Engineer: The target is a plasmid stabilization protein from Acidobacteriota, possibly one domain of it: MRIRFLSLANREVDDAVQWYEAREEGLSREFLDELDRVVRLVRRYPFAGMQIEPDVRRFLFTRFPYSLIYGIDEETIVVIAVASQHREPTYWSDRI
The starting binder is an 87-residue minibinder: NDYYVDEDGNLQFSSLEAQIKFVKGSKGMTDEELIKFFTDNGFDKKEVKKLIKDMKKEGYEPTLTQLLLILAYKDPEKAKEVVKKLQ

Modelled complex:
């Protein structure tokens, strides 16, 4: 399937990268590596994420306290948020 | 209970915390153990093997919980029985 990030989701990736880069050398690369693995898996198995709203799914990262928040729009996966698990679980709801 | 399988084959969790517990609480199982577990519960062996292979190709180590999330969509009734056993 095709994949598209909302602008706010891309901003969250950039913010996470900057945060992890400031904490430890190499950590932002490990974050991006997991994001890439999650995206590849979800593209192949769009239903791998837990349904949290009728048209929204959550896939938990395993190494970082983040989730991929996404929807399926025909043949496109739309990434709504790259969400820290420390934030309010539904903070992204106004993006849809 | 912290989770159940709905009529469409989606795992529904009571909270984000419940989902985290489910995913992180998975025991390490070998590929052979995962294949046996799901085939003993009526899932197609070739489909389970393909899913494991595909996950590894994408760099994911397959777990019982990740396989269940995907397989539940394919067969909700069998997934309901598995969830009963895990509780």
């Amino acid at each position: 399937m095709r994949i598209r990030f909302l602008s706010l989701a891309n901003r969250e990736v950039d913010d996470a990268v900057q945060w992890y880069e400031a904490r430890e050398e190499g950590l932002s690369r490990e974050f991006l590596d997991e994001l890439d693995r999650v995206v590849r898996l979800v593209r192949r198995y769009p239903f791998a994420g837990m349904q949290i709203e009728p048209d929204v799914r959550r896939f938990l990262f395993t190494r970082f306290p983040y989730s991929l928040i996404y929807g399926i729009d025909e043949e496109t996966i739309v990434v709504i948020a790259v969400a820290s698990q420390h934030r309010e679980p539904t903070y992204w709801s106004d993006r849809i | 209970n912290d989770y159940y399988v709905d009529e469409d084959g989606n795992l529904q969790f009571s909270s984000l915390e419940a989902q985290i517990k489910f995913v992180k609480g998975s025991k390490g199982m070998t590929d052979e153990e995962l294949i046996k577990f799901f085939t003993d519960n009526g899932f197609d062996k070739k489909e389970v093997k393909k899913l494991i292979k595909d996950m590894k190709k994408e760099g994911y180590e397959p777990t019982l919980t990740q396989l269940l999330l995907i397989l539940a969509y394919k067969d909700p009734e069998k997934a309901k029985e598995v969830v009963k056993k895990l509780q």
What does the binding site look like?

Analyst: It mixes positive charge with greasy and aromatic surface. The target's helices offer Arg37, Arg40, Leu41 and Arg44; its strands offer Met50, Gln51, Arg57, Arg58, Phe59, Leu60 and Ser67; its loops add Tyr45, Phe47, Ala48, Gly49, Phe61, Thr62, Gln85 and Pro89. The binder meets the strands mainly with its residues 10 to 23, and the helices and nearby loops with residues 50 to 73. All structures and outcomes here are computed, not measured, so experiments could show different effects on binding. Each design is compared with the reference, meaning the best design so far.

Engineer: The first design makes three changes: Q19E, T65Y and Y73Q. Binder Gln19 packs against the target's Met50 and Leu60 and hydrogen-bonds to Arg58. Thr65 has no steady contact, and Tyr73 packs on Phe47. What happens?

Analyst: Together the changes are predicted to be advantageous, and this design becomes the reference. Glu19 now forms a salt bridge with the target's Arg58, Tyr65 lightly touches Leu60, and Gln73 still covers Phe47. A negative charge facing Arg58 is a likely help, but the three changes arrive together, so none can take the credit.

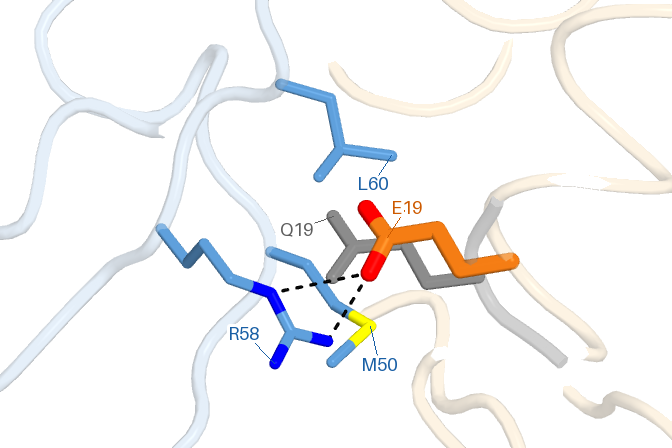
Q19E in close-up, with the old side chain gray, the new one orange, and the target's Met50, Arg58 and Leu60 blue. In every panel, a dashed line is a polar contact in that particular model; the text counts only contacts that most of the models share.

Engineer: Next is E58Q. Binder Glu58 packs on the target's Arg40 and forms salt bridges with Arg40 and Arg44. Does removing the charge matter?

Analyst: The change is predicted to be tolerated, with no real difference, so the reference stays. Gln58 keeps the packing on Arg40 but loses both salt bridges. Presumably a neutral polar side chain is enough here.

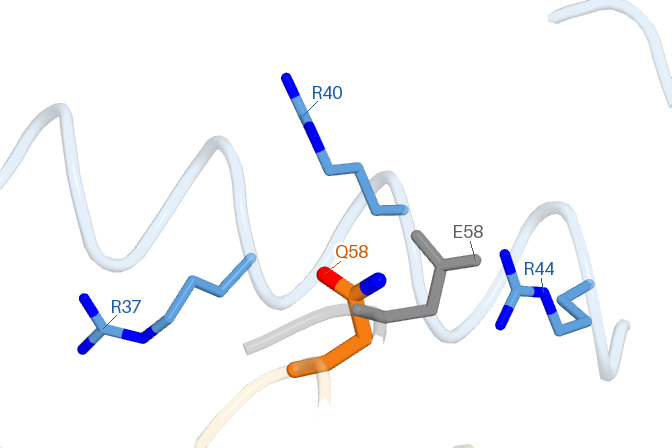
E58Q beside the target's Arg37, Arg40 and Arg44.

Engineer: Now E19L, at the position that packs on the target's Met50 and pairs with Arg58. Could a greasy side chain do the job?

Analyst: It is predicted to be severely damaging, and the reference is kept. The model no longer places the binder reliably, so there are no new contacts to interpret. Leucine cannot pair with the charge on Arg58, which is a probable part of the problem.

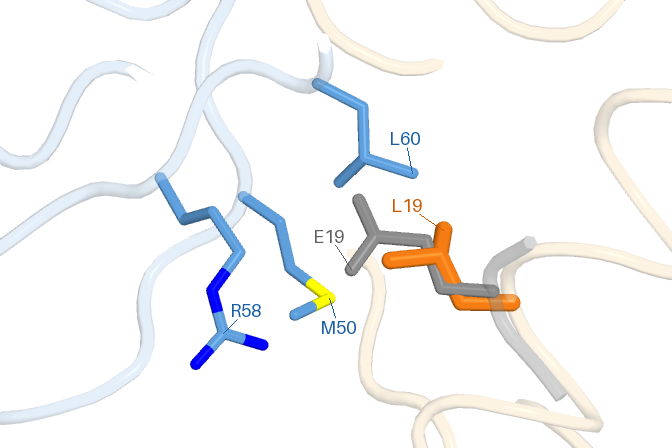
E19L beside the target's Met50, Arg58 and Leu60.

Engineer: The next change is L51A. Binder Leu51 packs on the target's Tyr45. How much does that contact count?

Analyst: Less than one might expect: the change is predicted to be tolerated, at about the reference's level, and is not carried forward. Ala51 hardly reaches Tyr45, probably because it is so small. Binder Met55 gains packing on Leu41, while Gln12 and Gln66 lose hydrogen bonds to Gln51 and to the backbone of Ala48.

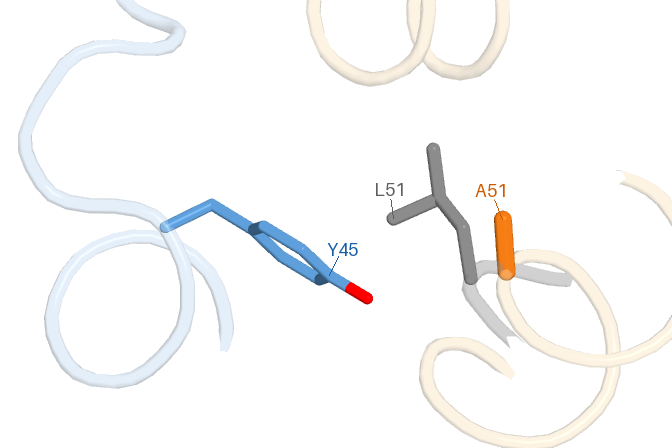
L51A beside the target's Tyr45.

Engineer: This design combines L11E, M55R and Q66D. In the reference, Leu11 and Met55 lightly touch the target's Met50 and Leu41, while Gln66 packs on Phe59 and hydrogen-bonds to the backbone of Ala48. What do three charged residues do?

Analyst: The set is predicted to be strongly damaging, and the reference does not change. No dependable placement of the binder emerges, so the new side chains have no contacts to report. Charge set against greasy surface may be costly, but nothing here separates the three changes.

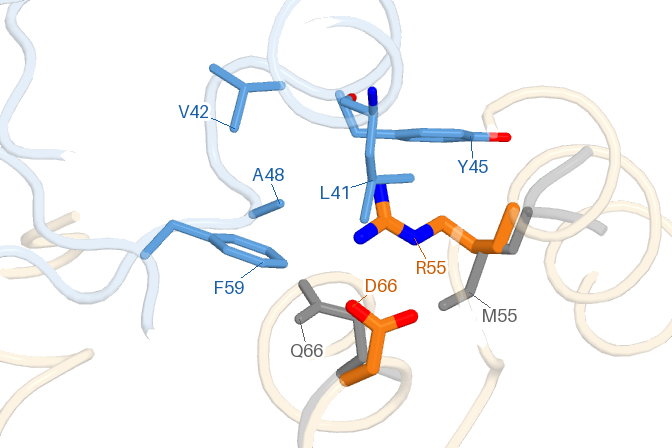
Q66D and M55R laid onto the earlier design's pose, near the target's Leu41, Val42, Tyr45, Ala48 and Phe59.

Engineer: Then N10S. Binder Asn10 packs on the target's Gln51 and hydrogen-bonds to both Gln51 and Arg57. What does a smaller polar residue do?

Analyst: N10S is predicted to be highly advantageous, and it joins the reference. Ser10 hydrogen-bonds to the backbone of Gln51 and gives up the contact with Arg57. Nearby, binder Gln12 packs on Met50 and also bonds to the backbone of Gln51, while Leu16 gains packing on Leu60. A compact polar side chain seems to suit this strand, though some contacts are lost too, including Glu19's packing on Met50.

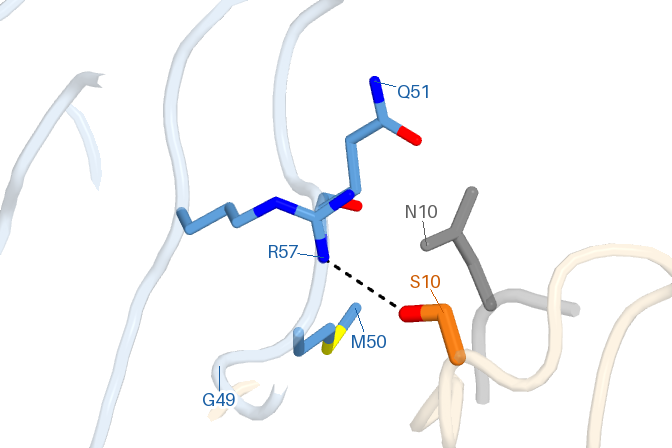
N10S beside the target's Gly49, Met50, Gln51 and Arg57.

Engineer: Three changes again: D54L, Y65R and Q66M. Binder Asp54 has a salt bridge with the target's Arg44. Tyr65 packs on Phe59 and Leu60 and hydrogen-bonds to the backbone of Leu60, and Gln66 packs on Phe59. How does the set fare?

Analyst: It is predicted to be damaging, so the reference holds. Leu54 still packs on Arg44 but cannot form a salt bridge. Arg65 keeps Phe59 and the backbone bond and adds a hydrogen bond to Thr62, while Met66 shifts to Leu41. The lost charge pairing is a reasonable suspect, but the changes are not tested apart.

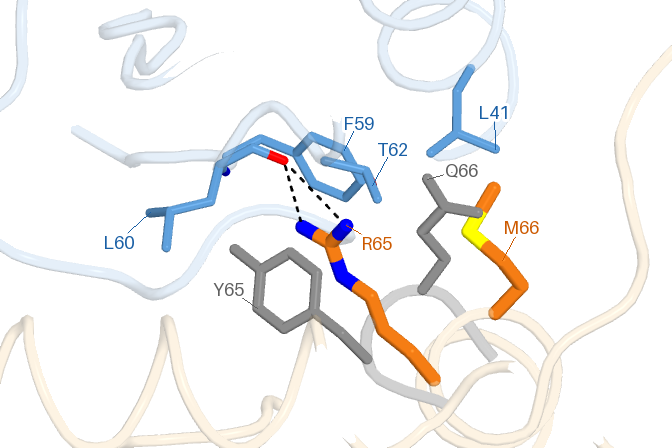
Y65R and Q66M beside the target's Leu41, Phe59, Leu60 and Thr62.

Engineer: Back to position 51 with L51I. Leu51 packs on the target's Tyr45, and isoleucine is the same size. Is it a fair swap?

Analyst: No, it is predicted to be severely damaging, and Leu51 stays in the reference. Ile51 makes only slight contact with Tyr45. That cannot be the whole story, since alanine loses the same packing and is tolerated. The contacts leave this result unexplained.

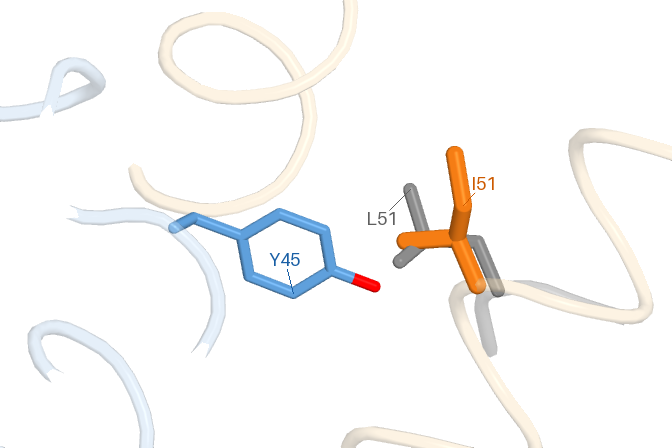
L51I beside the target's Tyr45.

Engineer: Now Q66E alone. Gln66 packs on the target's Phe59. Does a negative charge work here?

Analyst: It is predicted to be tolerated, level with the reference, which remains as it is. Glu66 gains a salt bridge with Arg37 and packs on Leu41 as well as Phe59. Binder Gln12, however, loses its bond to the backbone of Gln51, which may offset the gain.

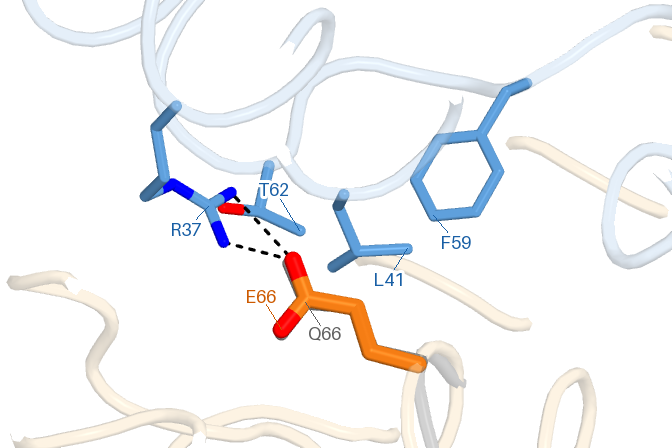
Q66E beside the target's Arg37, Leu41, Phe59 and Thr62.

Engineer: N1G changes the first residue, Asn1, which has no steady contact with the target. Does anything follow?

Analyst: Very little. The change is predicted to be tolerated, and the reference is unchanged. Gly1 makes no steady contact either, which probably explains the indifference.

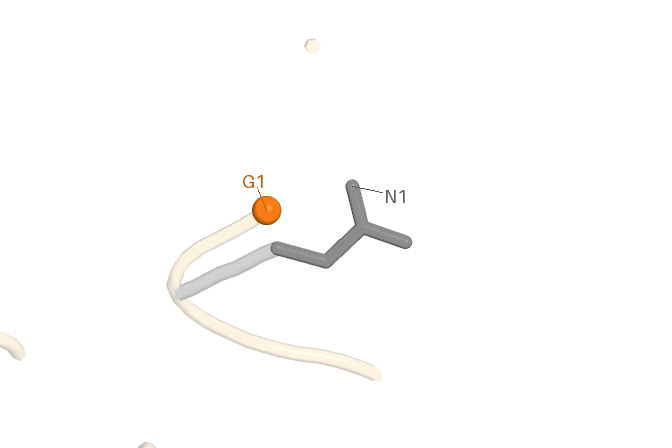
N1G at the start of the binder, with no target residue close enough to be drawn.

Engineer: The next design joins Q12L, E19D and E58V. Gln12 packs on the target's Met50 and bonds to the backbone of Gln51. Glu19 pairs with Arg58 and packs on Leu60. Glu58 has a salt bridge with Arg40 and a hydrogen bond from its own backbone to that residue. What is the effect?

Analyst: The combination is predicted to be heavily damaging, and none of it is kept. Leu12 packs on Gln51 without the hydrogen bond, Asp19 keeps both of its contacts, and Val58 only packs on Arg40. Losing polar partners at 12 and 58 could contribute, but this design cannot say which change matters most.

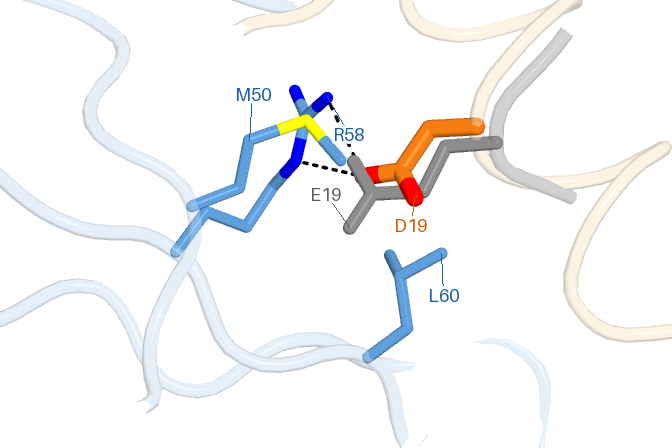
E19D beside the target's Met50, Arg58 and Leu60.

Engineer: L16F comes next. Binder Leu16 packs on the target's Arg58, Leu60 and Pro89. Is there room for an aromatic ring?

Analyst: Apparently not: the change is predicted to be severely damaging, so leucine stays in the reference. Phe16 holds Arg58 and Leu60 but trades Pro89 for Gln85. Binder Ile20 then loses Gln85, and Val23 loses Leu60. The larger side chain probably displaces its neighbors.

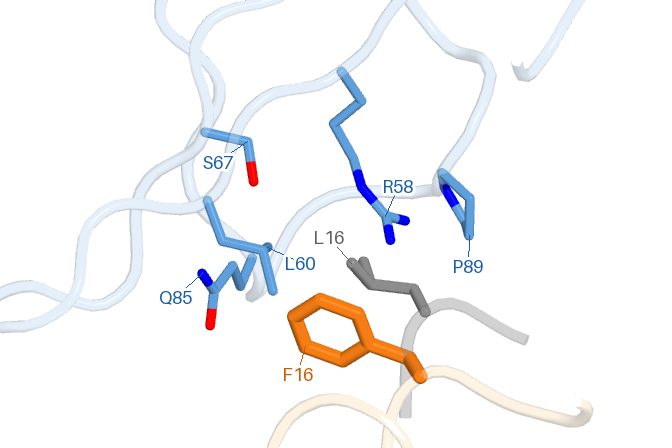
L16F beside the target's Arg58, Leu60, Ser67, Gln85 and Pro89.

Engineer: Now L69V. Leu69 packs on the target's Ala48 and Phe59. Is a slightly smaller greasy residue equivalent?

Analyst: Not quite. It is predicted to be damaging, and the reference keeps Leu69. Val69 touches the same two residues, but elsewhere binder Asp54 loses its salt bridge with Arg44 and Leu51 its packing on Tyr45. The smaller side chain may fill the space less well.

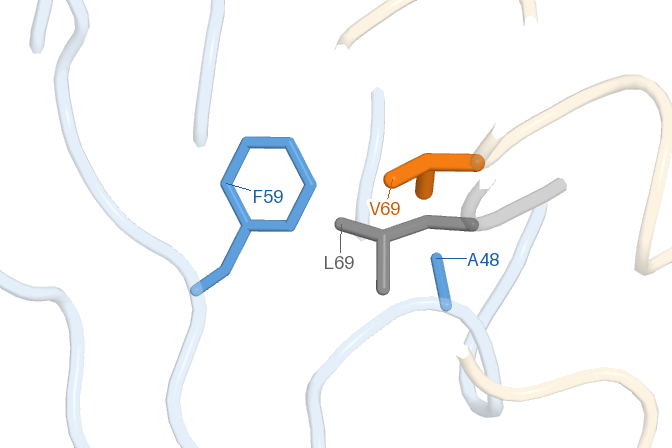
L69V beside the target's Ala48 and Phe59.

Engineer: E19D now stands alone. Glu19 pairs with the target's Arg58 and packs on Leu60. Is the shorter acid enough?

Analyst: It is predicted to be strongly damaging, and Glu19 remains in the reference. Asp19 keeps both contacts, although binder Leu16 loses Leu60. The contacts do not fully explain so large a drop, but length appears to matter as well as charge. This change alone could account for much of the earlier triple's trouble.

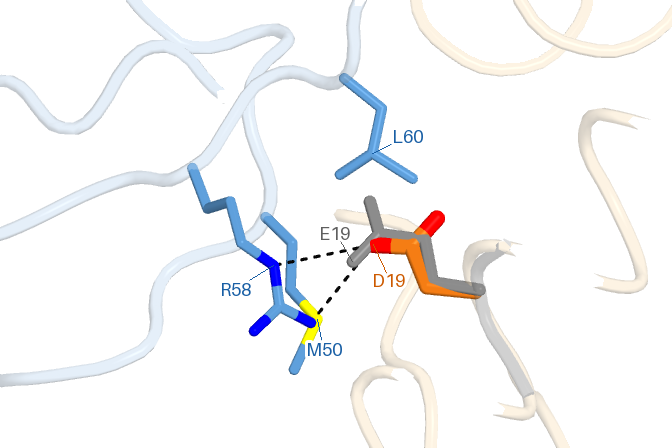
E19D, made as a single change, beside the target's Met50, Arg58 and Leu60.

Engineer: Y60V is next. Binder Tyr60 packs on the target's Arg37, Val38 and Leu41. What happens when the ring goes?

Analyst: The change is predicted to be advantageous, and Val60 enters the reference. It packs on Arg37 and Leu41 but not Val38, and binder Glu58 loses its salt bridge with Arg40. Fewer contacts do not explain a gain; perhaps a small greasy side chain simply suits this spot better.

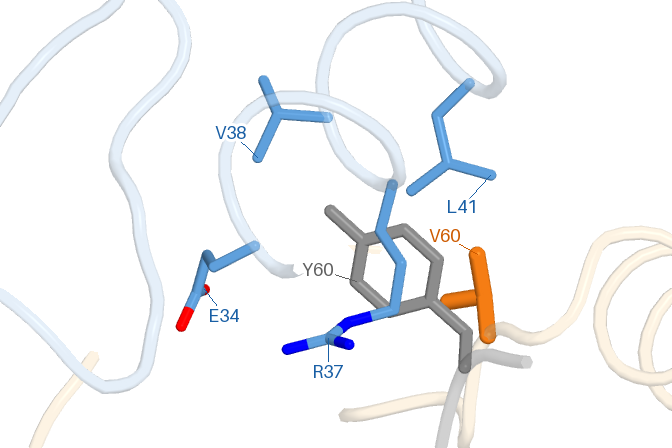
Y60V beside the target's Glu34, Arg37, Val38 and Leu41.

Engineer: Another trio: Q12H, E19Y and G59W. Gln12 packs on the target's Met50 and bonds to the backbone of Gln51, Glu19 pairs with Arg58 and packs on Leu60, and Gly59 sits lightly against Arg37. What do three rings do?

Analyst: They are predicted to be severely damaging, and the reference stands. The binder has no reliable modelled placement, so new contacts cannot be read. Tyr19 lacks the charge to pair with Arg58, a likely handicap, but the other two changes may share the blame.

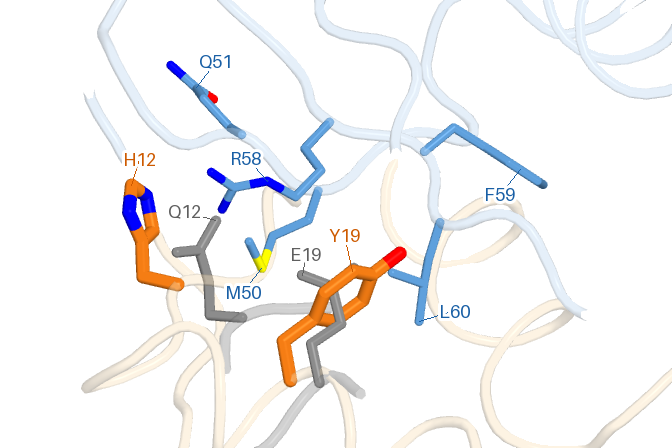
E19Y and Q12H beside the target's Met50, Gln51, Arg58, Phe59 and Leu60.

Engineer: Then V23L. Val23 packs on the target's Leu60. Does a longer greasy side chain help?

Analyst: It is predicted to be damaging, and valine is retained in the reference. Leu23 reaches Thr62 as well as Leu60, but binder Lys27 loses Thr62, Gln12 loses Met50 and Leu16 loses Leu60. The extra bulk probably disturbs its surroundings.

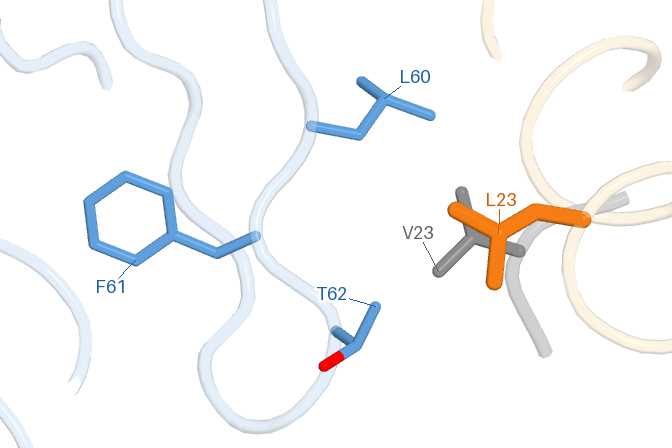
V23L beside the target's Leu60, Phe61 and Thr62.

Engineer: This design has L11V, E19Y and V23A. Leu11 lightly touches the target's Met50, Glu19 pairs with Arg58 and packs on Leu60, and Val23 packs on Leu60. How does it compare?

Analyst: It is predicted to be strongly damaging, leaving the reference as it was. Again the binder cannot be placed reliably. Losing the charge opposite Arg58 is a plausible cause, but the three changes are not separated.

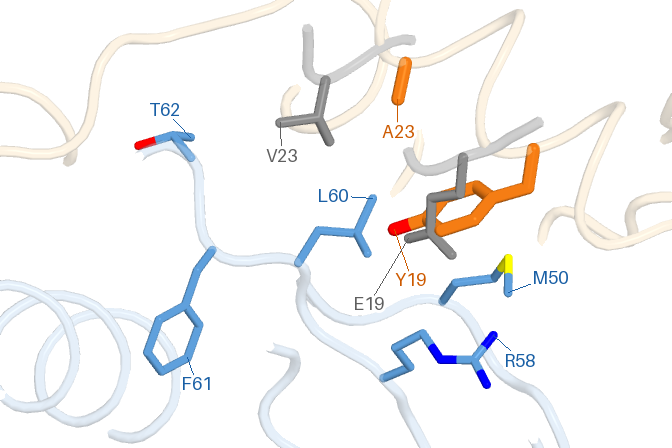
E19Y and V23A beside the target's Met50, Arg58, Leu60, Phe61 and Thr62.

Engineer: Which design is best overall?

Analyst: It is the reference carrying Q19E, T65Y, Y73Q, N10S and Y60V, predicted to be far better than the start: NDYYVDEDGSLQFSSLEAEIKFVKGSKGMTDEELIKFFTDNGFDKKEVKKLIKDMKKEGVEPTLYQLLLILAQKDPEKAKEVVKKLQ

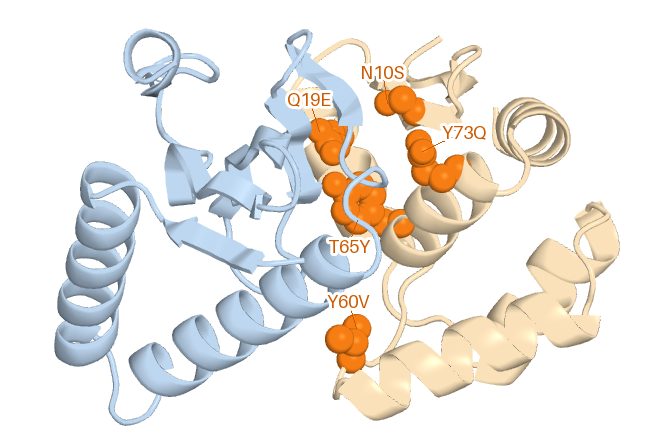
The whole final complex, with the target pale blue, the binder pale orange, and the side chains that differ from the start as orange spheres.

Engineer: So what does this target want from a binder?

Analyst: The predictions favor a glutamate at binder position 19, facing the target's Arg58. Leucine and aspartate each do badly there alone, and tyrosine appears only in failed combinations. Along the target's Met50 and Gln51, they favor a small polar Ser10, with Gln12 beside it; replacements for Gln12 are tried only in groups.

Around Leu60, greasy side chains of the right size matter: Leu16 rather than phenylalanine, and Val23 rather than leucine. Against Ala48 and Phe59, Leu69 is favored over valine. Val60 is favored over tyrosine near Arg37 and Leu41. At 51, facing Tyr45, leucine or alanine will do, but isoleucine is best avoided.

Near Arg40 and Arg44, position 58 accepts glutamate or glutamine. Asp54 pairs with Arg44 and seems worth keeping, though its loss is tested only alongside other changes. Position 66 takes glutamine or glutamate, while Tyr65 and Gln73 arrive with Q19E, so their own value is unproven. Position 1 makes no steady contact and tolerates glycine. Above all, avoid losing the acid opposite Arg58 or resizing the greasy residues around Leu60.